# Mutating a minibinder against an actinomycete sigma-70 factor

The target is an RNA polymerase sigma-70 factor from Actinomycetes, possibly one domain of it: MTSDDRRQRFEALAPAVIDAIRRYLARRTDPATADDVLSETLLICWRRLDEMPGEHLPWAYGVARRCLANAERAHRRQERLAVRIAALDGFVVAPPEPADDELAAAMAGLRGEDAEILRLWAWEDLAPAQIAAVLGITANATSIRLHRAKQRLRDELRKTGAAAGHEESTEGRRP

The starting binder has 71 residues: DKKKEFKKALEELEKYAEKAKKKGDPYYYKLKLYLKIYYWILEDDDFEEITDKLFDRLKKFVDKIKKKYKK

Backbone model:
Amino acid sequence: MTSDDRRQRFEALAPAVIDAIRRYLARRTDPATADDVLSETLLICWRRLDEMPGEHLPWAYGVARRCLANAERAHRRQERLAVRIAALDGFVVAPPEPADDELAAAMAGLRGEDAEILRLWAWEDLAPAQIAAVLGITANATSIRLHRAKQRLRDELRKTGAAAGHEESTEGRRP
Amino acid sequence: DKKKEFKKALEELEKYAEKAKKKGDPYYYKLKLYLKIYYWILEDDDFEEITDKLFDRLKKFVDKIKKKYKK
């Protein structure tokens, strides 16, 4: 029975997927957005269960990443309006306080794509082949991009702290 | 040498990362990123390019973490 088999497969994998995706989102966004994206991610995982490979977590992370990007796009539209209003009032949104460490400041100085590949590597503990599945690119391309992102982070670390009391600016409101 | 001292600082930071992980402290993920990139730098072929500034910053960070988890 294909229907019953689908349900049994999803029920078996869902607890691990929910836990992993919830933690993934909690590291990247606020709780309300995380709940919305988790729900959308699970719905897509159910609808596309027949496409889910045996190594399901990287695939599910890929779905969650796309759902989060959609949610962030909606937030950027609202944020753009808020920034225009603040600029008209002379109110400037200050960058987040320089981190209490140079690594956090260096991460903030990276392009969003470089920061995300480093987070997948460091936080989700993914190998290049698994990151490739998340990003929808080849394992070779992923290895090159990950290495380059590490080099850029190292270079950012070397740049920071030349002047007393200041670290590189952070732009956490607008990617 | 700098490499040995760098490694000792990272090993100390690992202890605090484990404490943070066991407490469910989200600060763990900052420490985890710190550890992974700095171990990559330590093992990089270009380790000799590590500046005294970077080493000094790592030492200062370890001291901050030591105070944070003093208990």
């Amino acid at each position: 029975m294909t229907s019953d088999d689908r349900r049994q497969r999803f029920e078996a994998l869902a607890p691990a997927v929910i836990d992993a995706i919830r933690r993934y989102l909690a590291r990247r966004t606020d709780p309300a957005t995380a709940d919305d994206v988790l729900s959308e991610t699970l719905l897509i995982c159910w609808r596309r269960l027949d496409e889910m490979p045996g190594e399901h977590l990287p695939w599910a992370y890929g779905v969650a990443r796309r759902c989060l990007a959609n949610a962030e796009r909606a937030h950027r539209r609202q944020e753009r309006l808020a920034v225009r209003i603040a600029a008209l009032d002379g109110f400037v949104v200050a960058p987040p306080e320089p981190a209490d460490d140079e690594l956090a400041a260096a991460m903030a100085g990276l392009r969003g794509e470089d920061a995300e590949i480093l987070r997948l590597w460091a936080w989700e503990d993914l190998a290049p082949a698994q990151i490739a599945a998340v990003l929808g690119i080849t394992a070779n391309a992923t290895s090159i991009r990950l290495h380059r992102a590490k080099q850029r982070l190292r270079d950012e670390l070397r740049k920071t702290g030349a002047a007393a009391g200041h670290e590189e600016s952070t732009e956490g409101r607008r990617p | 040498d700098k490499k040995k001292e760098f490694k000792k600082a990272l090993e100390e930071l690992e202890k605090y990362a484990e404490k943070a992980k066991k407490k469910g402290d989200p600060y763990y993920y900052k420490l985890k990123l710190y550890l992974k990139i700095y171990y990559w730098i330590l093992e990089d072929d270009d380790f000799e390019e590590i500046t005294d500034k970077l080493f000094d910053r790592l030492k200062k960070f370890v001291d901050k973490i030591k105070k944070k988890y003093k208990k």

The target site combines nonpolar residues (L103, M107, W121, A122, W123, L153, L157) with acidic ones (D100, D101, E102, D125) and basic ones (R27, K150, R154, R158). Numbers above 71 always belong to the target, and lower numbers to the binder unless stated otherwise.

Every structure and outcome here is computed, and none is measured. Each design mutates the incumbent, the best design so far, and is compared with it.

## 1. K36N and R57A

K36, in binder helix 2, rests on W121 and A122 and forms a salt bridge with D125. R57, in helix 3, lies against E102 and hydrogen-bonds to T160 and the L157 backbone. What happens when both become short and neutral?

The design ranks far lower, and no reliable complex emerges. Lost reach and charge probably matter, though either mutation could be responsible.

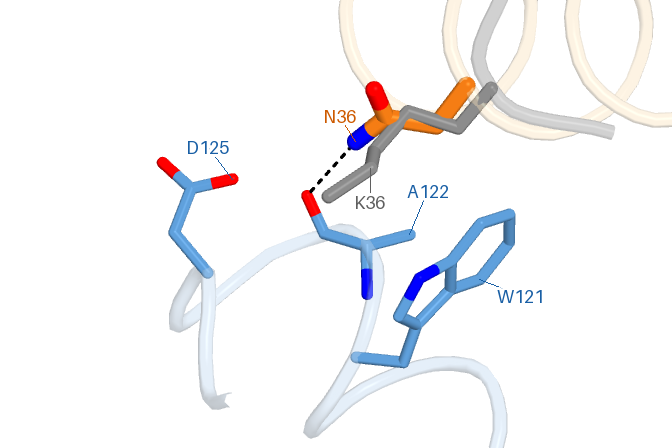
K36N near target W121, A122 and D125, with the old side chain gray, the new one orange and target residues blue. In every panel, a dashed line is a polar contact in that particular model; the text follows the consensus of the predictions, so the two can differ.

## 2. I37A and K64L

I37, in helix 2, sits against K150 and L153, while K64, in helix 3, hydrogen-bonds to the D100 backbone. How do alanine and leucine fare?

Predicted affinity is lower. A37 only grazes W121 and L153, and L64 finds no lasting partner. Thinner packing, the missing hydrogen bond or both may explain it.

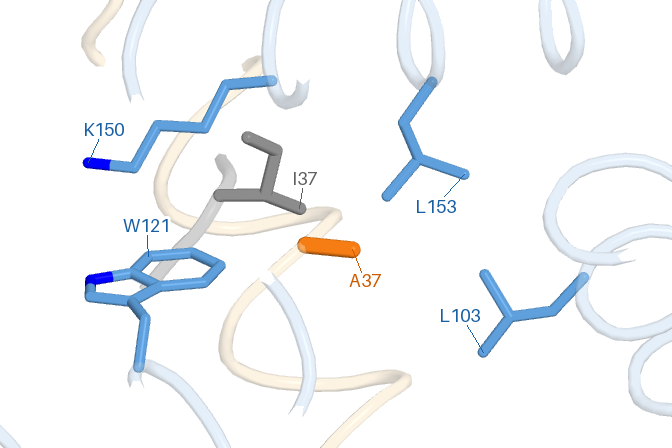
I37A with target L103, W121, K150 and L153.

## 3. L33F and D44K

L33, in helix 2, nestles among L103, M107 and A122, and loop residue D44 pairs with R154. What do an aromatic ring and a charge reversal do?

This design ranks lower. F33 trades L103 for W123, the binder shifts, and Y29 loses its hydrogen bonds to target R27 and W123. K44 has no stable contact, plausibly because R154 repels it.

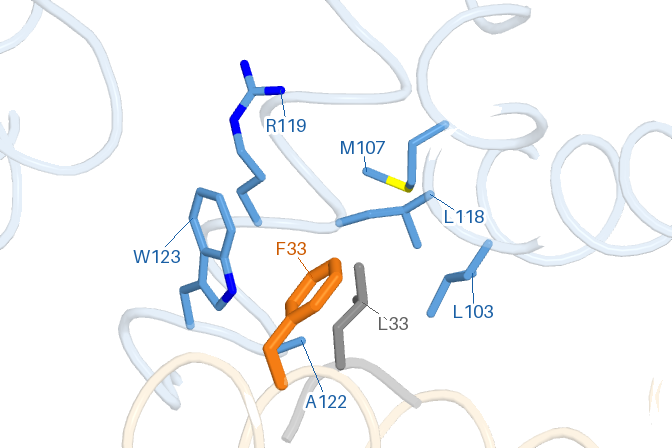
L33F with target L103, M107, A122 and W123.

## 4. K32R and R57L

K32, in helix 2, touches A122, bonds to the W123 backbone and pairs with D125. R57 bonds to L157 and T160. How do arginine at 32 and leucine at 57 compare?

They rank far lower, with no dependable binding geometry. K32R keeps its charge, so suspicion falls on leucine, whose side chain cannot hydrogen-bond.

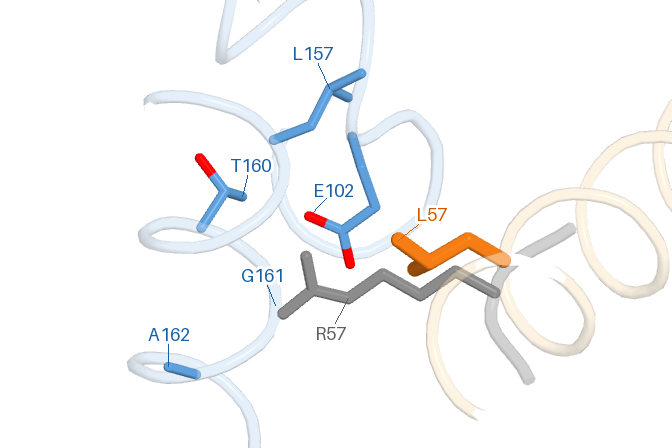
R57L with target E102, L157 and T160.

## 5. D46Y and F61Y

Loop residue D46 pairs with R154, and F61, in helix 3, brushes D101. What follows from tyrosine at both?

The rank is essentially unchanged, and the incumbent stays. Neither tyrosine holds a target contact. The D46 salt bridge seems dispensable, perhaps because D44 also serves R154.

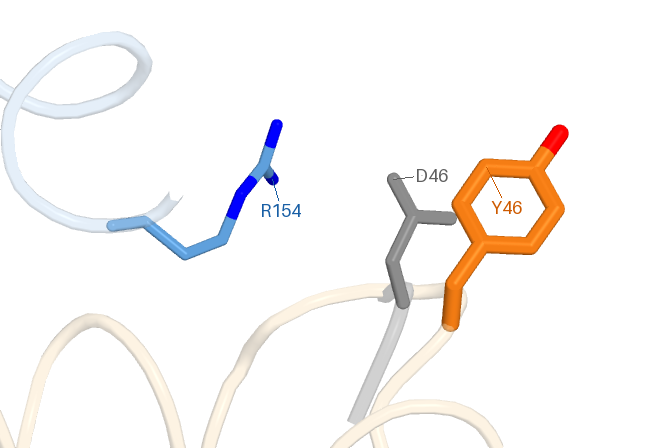
D46Y beside target R154.

## 6. W40H and R57K

W40, in helix 2, lies across K150, Q151 and R154, and R57 bonds to L157 and T160. What do a smaller ring and a different base bring?

Predicted affinity is lower. H40 reaches only K150, and K57 pairs with E102 but gives up arginine's hydrogen bonds. Either loss could account for the drop.

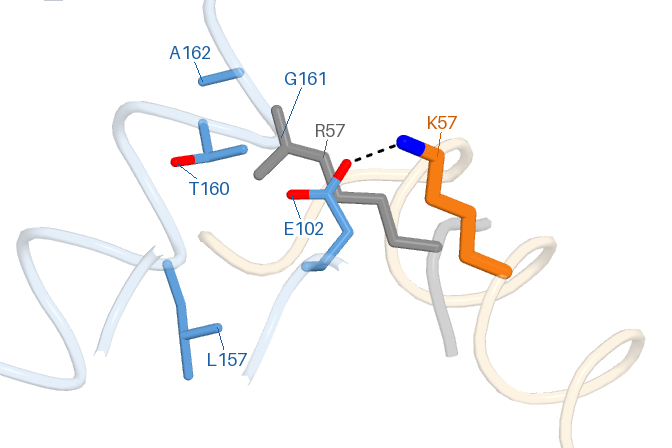
R57K with target E102, L157 and T160.

## 7. Y29E and L33H

Y29, in helix 2, stacks against and hydrogen-bonds to target R27 and W123. L33 occupies the patch at L103, M107 and A122. How do more polar residues do?

The design ranks far lower and yields no credible complex. Together, the mutations probably strip too much nonpolar surface from this end of the helix.

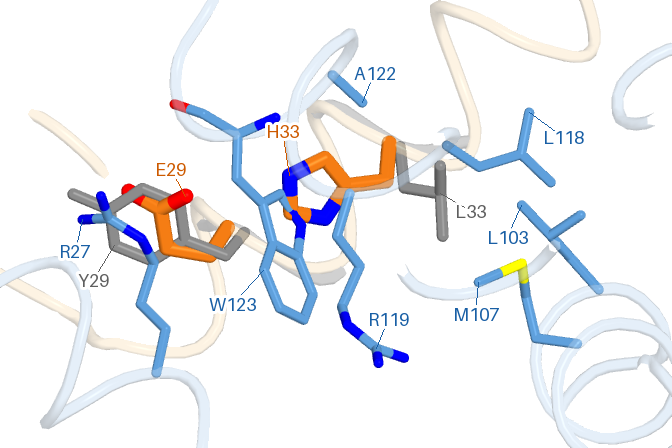
L33H and Y29E laid onto the earlier design's pose, with target R27, L103, M107 and W123.

## 8. L33D and E49R

L33 contacts L103, M107 and A122, while loop residue E49 pairs with R158. What if 33 turns acidic and 49 basic?

The pair ranks lower. The binder shifts, and D33 leaves the patch for W123 and a salt bridge with target R27. R49 sits near the like-charged R158. Both charges appear ill suited to their original surroundings.

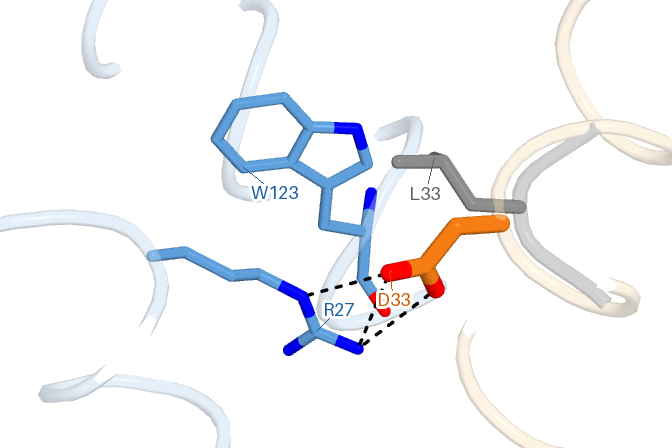
L33D with target R27 and W123, the old binder laid onto the new pose.

## 9. K30R and L33F

K30, in helix 2, pairs with D100 and D101, and L33 touches L103, M107 and A122. How does phenylalanine fare with arginine at 30?

Predicted affinity is about level, so the incumbent remains. Both new residues touch W123. The binder shifts, losing Y29's bonds but bringing binder Y27 against E97 and P98. Design 3 shares L33F, so its drop may reflect D44K, or R30 may compensate here.

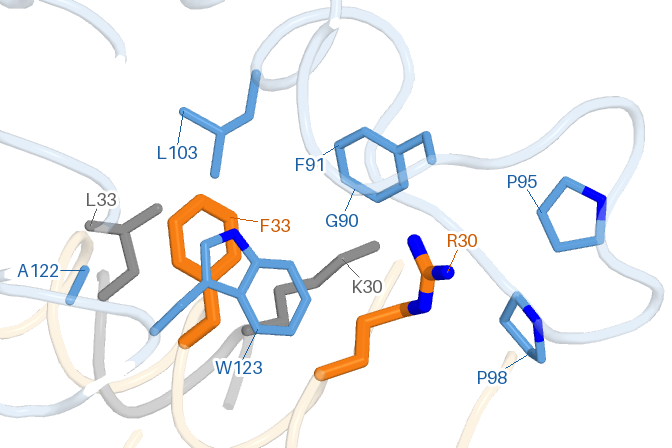
L33F and K30R with target P98, L103, A122 and W123.

## 10. K32R and R57I

K32 pairs with D125, and R57 bonds to L157 and T160. What happens with arginine at 32 and isoleucine at 57?

This design ranks lower. R32 keeps the salt bridge, but I57 touches only E102, again suggesting that arginine's hydrogen bonds matter. The contacts do not explain why isoleucine costs less than leucine in design 4.

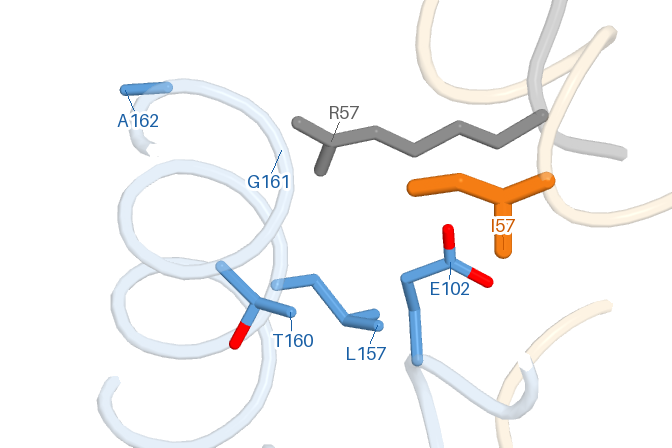
R57I with target E102, L157 and T160.

## 11. I50E and K53E

Loop residue I50 grazes R158, and K53, in helix 3, grazes A162. What does glutamate do at both?

Predicted affinity is higher, and this becomes the incumbent. E50 rests on R158 and forms a salt bridge with it, while E53 has no lasting contact. Negative charge near this basic stretch probably helps.

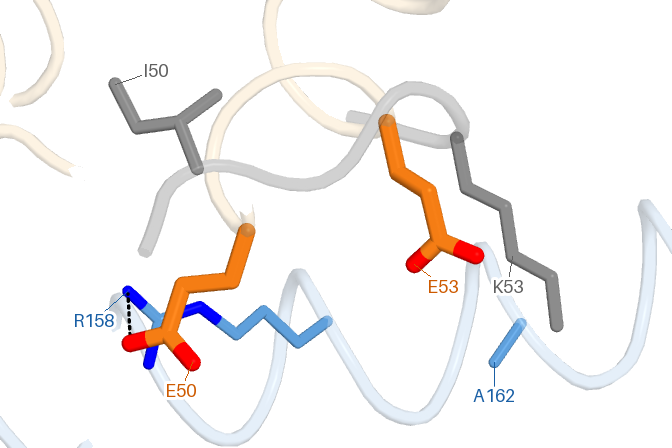
K53E and I50E with target R158 and A162.

## 12. L33M and Y34W

L33 touches L103, M107 and A122, and its neighbor Y34 leans on L103. How do a flexible chain and a larger ring compare?

The design ranks higher and takes over as incumbent. M33 keeps leucine's partners and adds R119 and W123. W34 retains L103 and hydrogen-bonds to D101. Fuller coverage of the patch is a likely reason, though the credit cannot be divided.

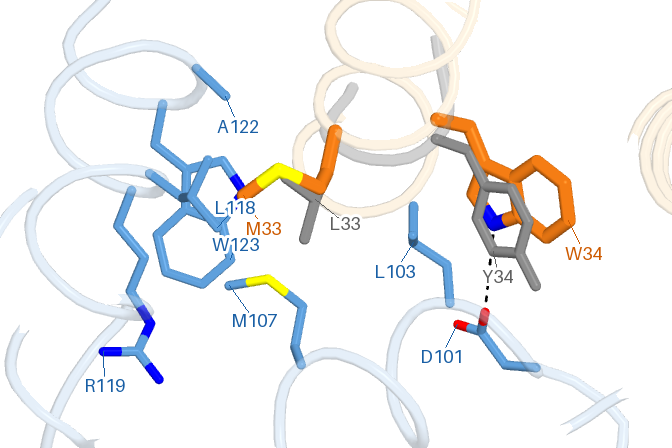
L33M and Y34W with target D101, L103, M107, R119, A122 and W123.

## 13. K32R and K36F

K32 now contacts A122 and the W123 backbone, while K36 rests on W121 and A122 and pairs with D125. What do arginine and phenylalanine change?

Predicted affinity is far lower. F36 keeps the packing but not the salt bridge, R32 pairs with D125, and W34 loses D101. As in design 1, position 36 may need its charge, although K32R is never tested alone.

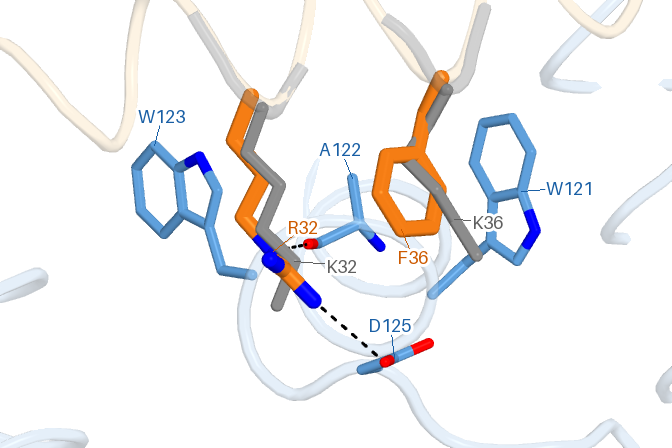
K32R and K36F with target W121, A122, W123 and D125.

## 14. I37T and K64Y

I37 now touches L103, W121, K150 and L153, and K64 bonds to the D100 backbone. How do two hydroxyl-bearing residues fare?

The rank barely moves, leaving the incumbent in place. T37 keeps L103 and L153, and Y64 lies against D100 and hydrogen-bonds to it. Unlike design 2, this pair preserves some packing and a bond, which may suffice.

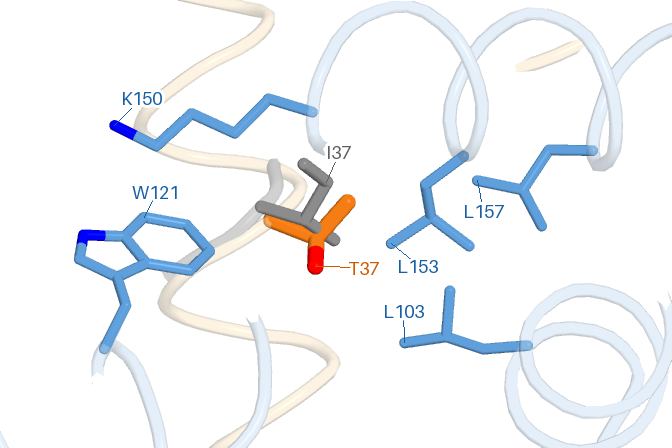
I37T with target L103, W121, K150 and L153.

## 15. M33V and W34I

M33 spans the patch from L103 to W123, and W34 contacts L103 and D101. What comes of smaller, branched side chains?

The result ranks far lower. V33 touches only A122 and W123, I34 scarcely reaches L103, and the binder shifts. These residues are probably too short to cover the patch.

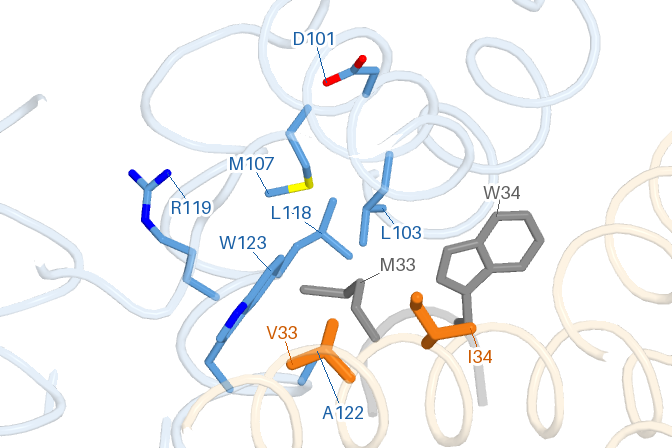
M33V and W34I with target D101, L103, M107, A122 and W123.

## 16. K60R and I65A

Neither K60 nor I65, both in helix 3, holds a steady contact with the target. What effect do arginine and alanine have?

The design ranks higher and becomes the incumbent. R60 forms a salt bridge with E102, while A65 stays clear of the target. E50 loses its salt bridge, but E49 and E53 make new contacts with R158. Arginine's reach is a plausible cause, though I65A may act indirectly.

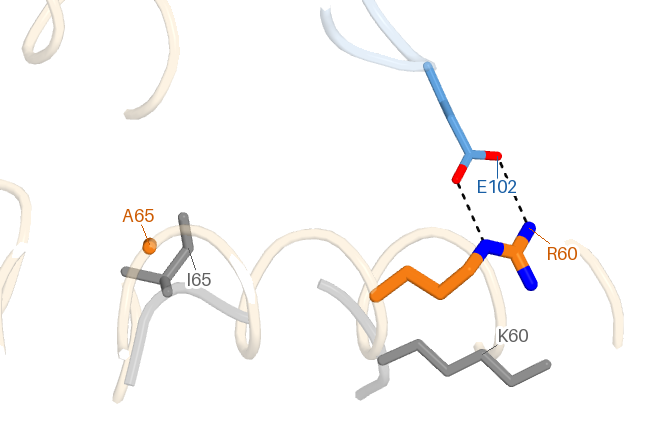
K60R and I65A with target E102.

## 17. D44N and E53A

D44 pairs with R154, and E53 rests on R158 and T160, near the like-charged E102. What happens when both lose their charge?

Predicted affinity is much the same, and the incumbent stands. N44 loses R154, and A53 still touches R158. Binder D45 now pairs with both arginines, which may compensate.

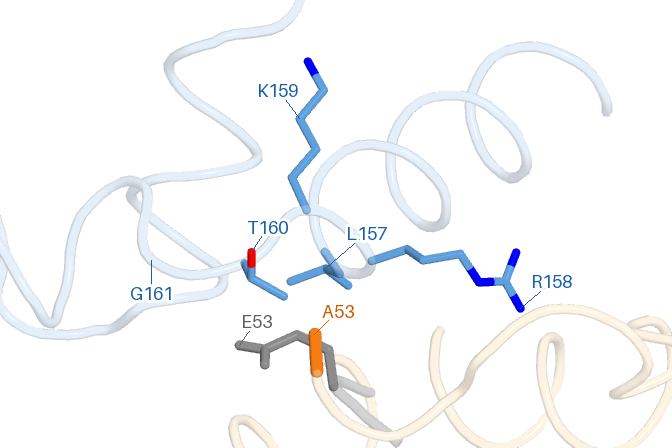
E53A with target R158 and T160.

## What this target wants

Design 16 is the best overall, carrying L33M, Y34W, I50E, K53E, K60R and I65A. It ranks far higher than the start, with a confidently predicted interface.

Its sequence is: DKKKEFKKALEELEKYAEKAKKKGDPYYYKLKMWLKIYYWILEDDDFEEETDELFDRLKRFVDKAKKKYKK

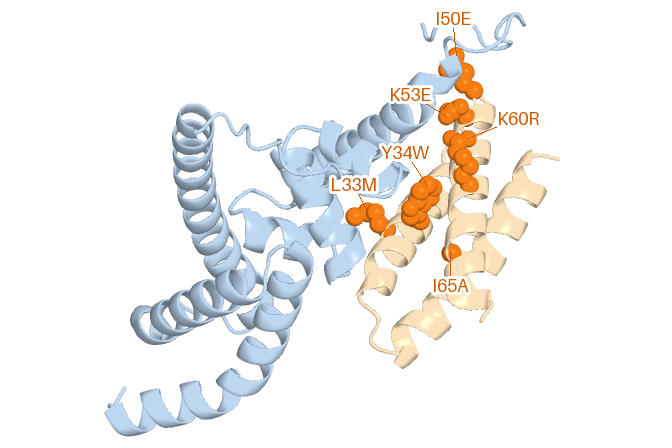
The final complex, with the target pale blue, the binder pale orange and side chains that differ from the start as orange spheres.

The predictions favor large, mostly nonpolar side chains along helix 2: Y29 against target R27 and W123, M33 and W34 over the L103 patch, I37 (or threonine) on L153, and W40 across K150 to R154.

Around that core, they favor lysine at 36 for D125, arginine at 57 for L157 and T160, arginine at 60 for E102, and a hydrogen-bond donor at 64 for D100. The loop from 44 to 50 does best kept acidic toward R154 and R158, though individual acids seem replaceable.

They disfavor small or polar residues at 33, uncharged ones at 36, replacing R57, and positive charge at 44 or 49. Because every design changes two positions, these single-position preferences remain inferences.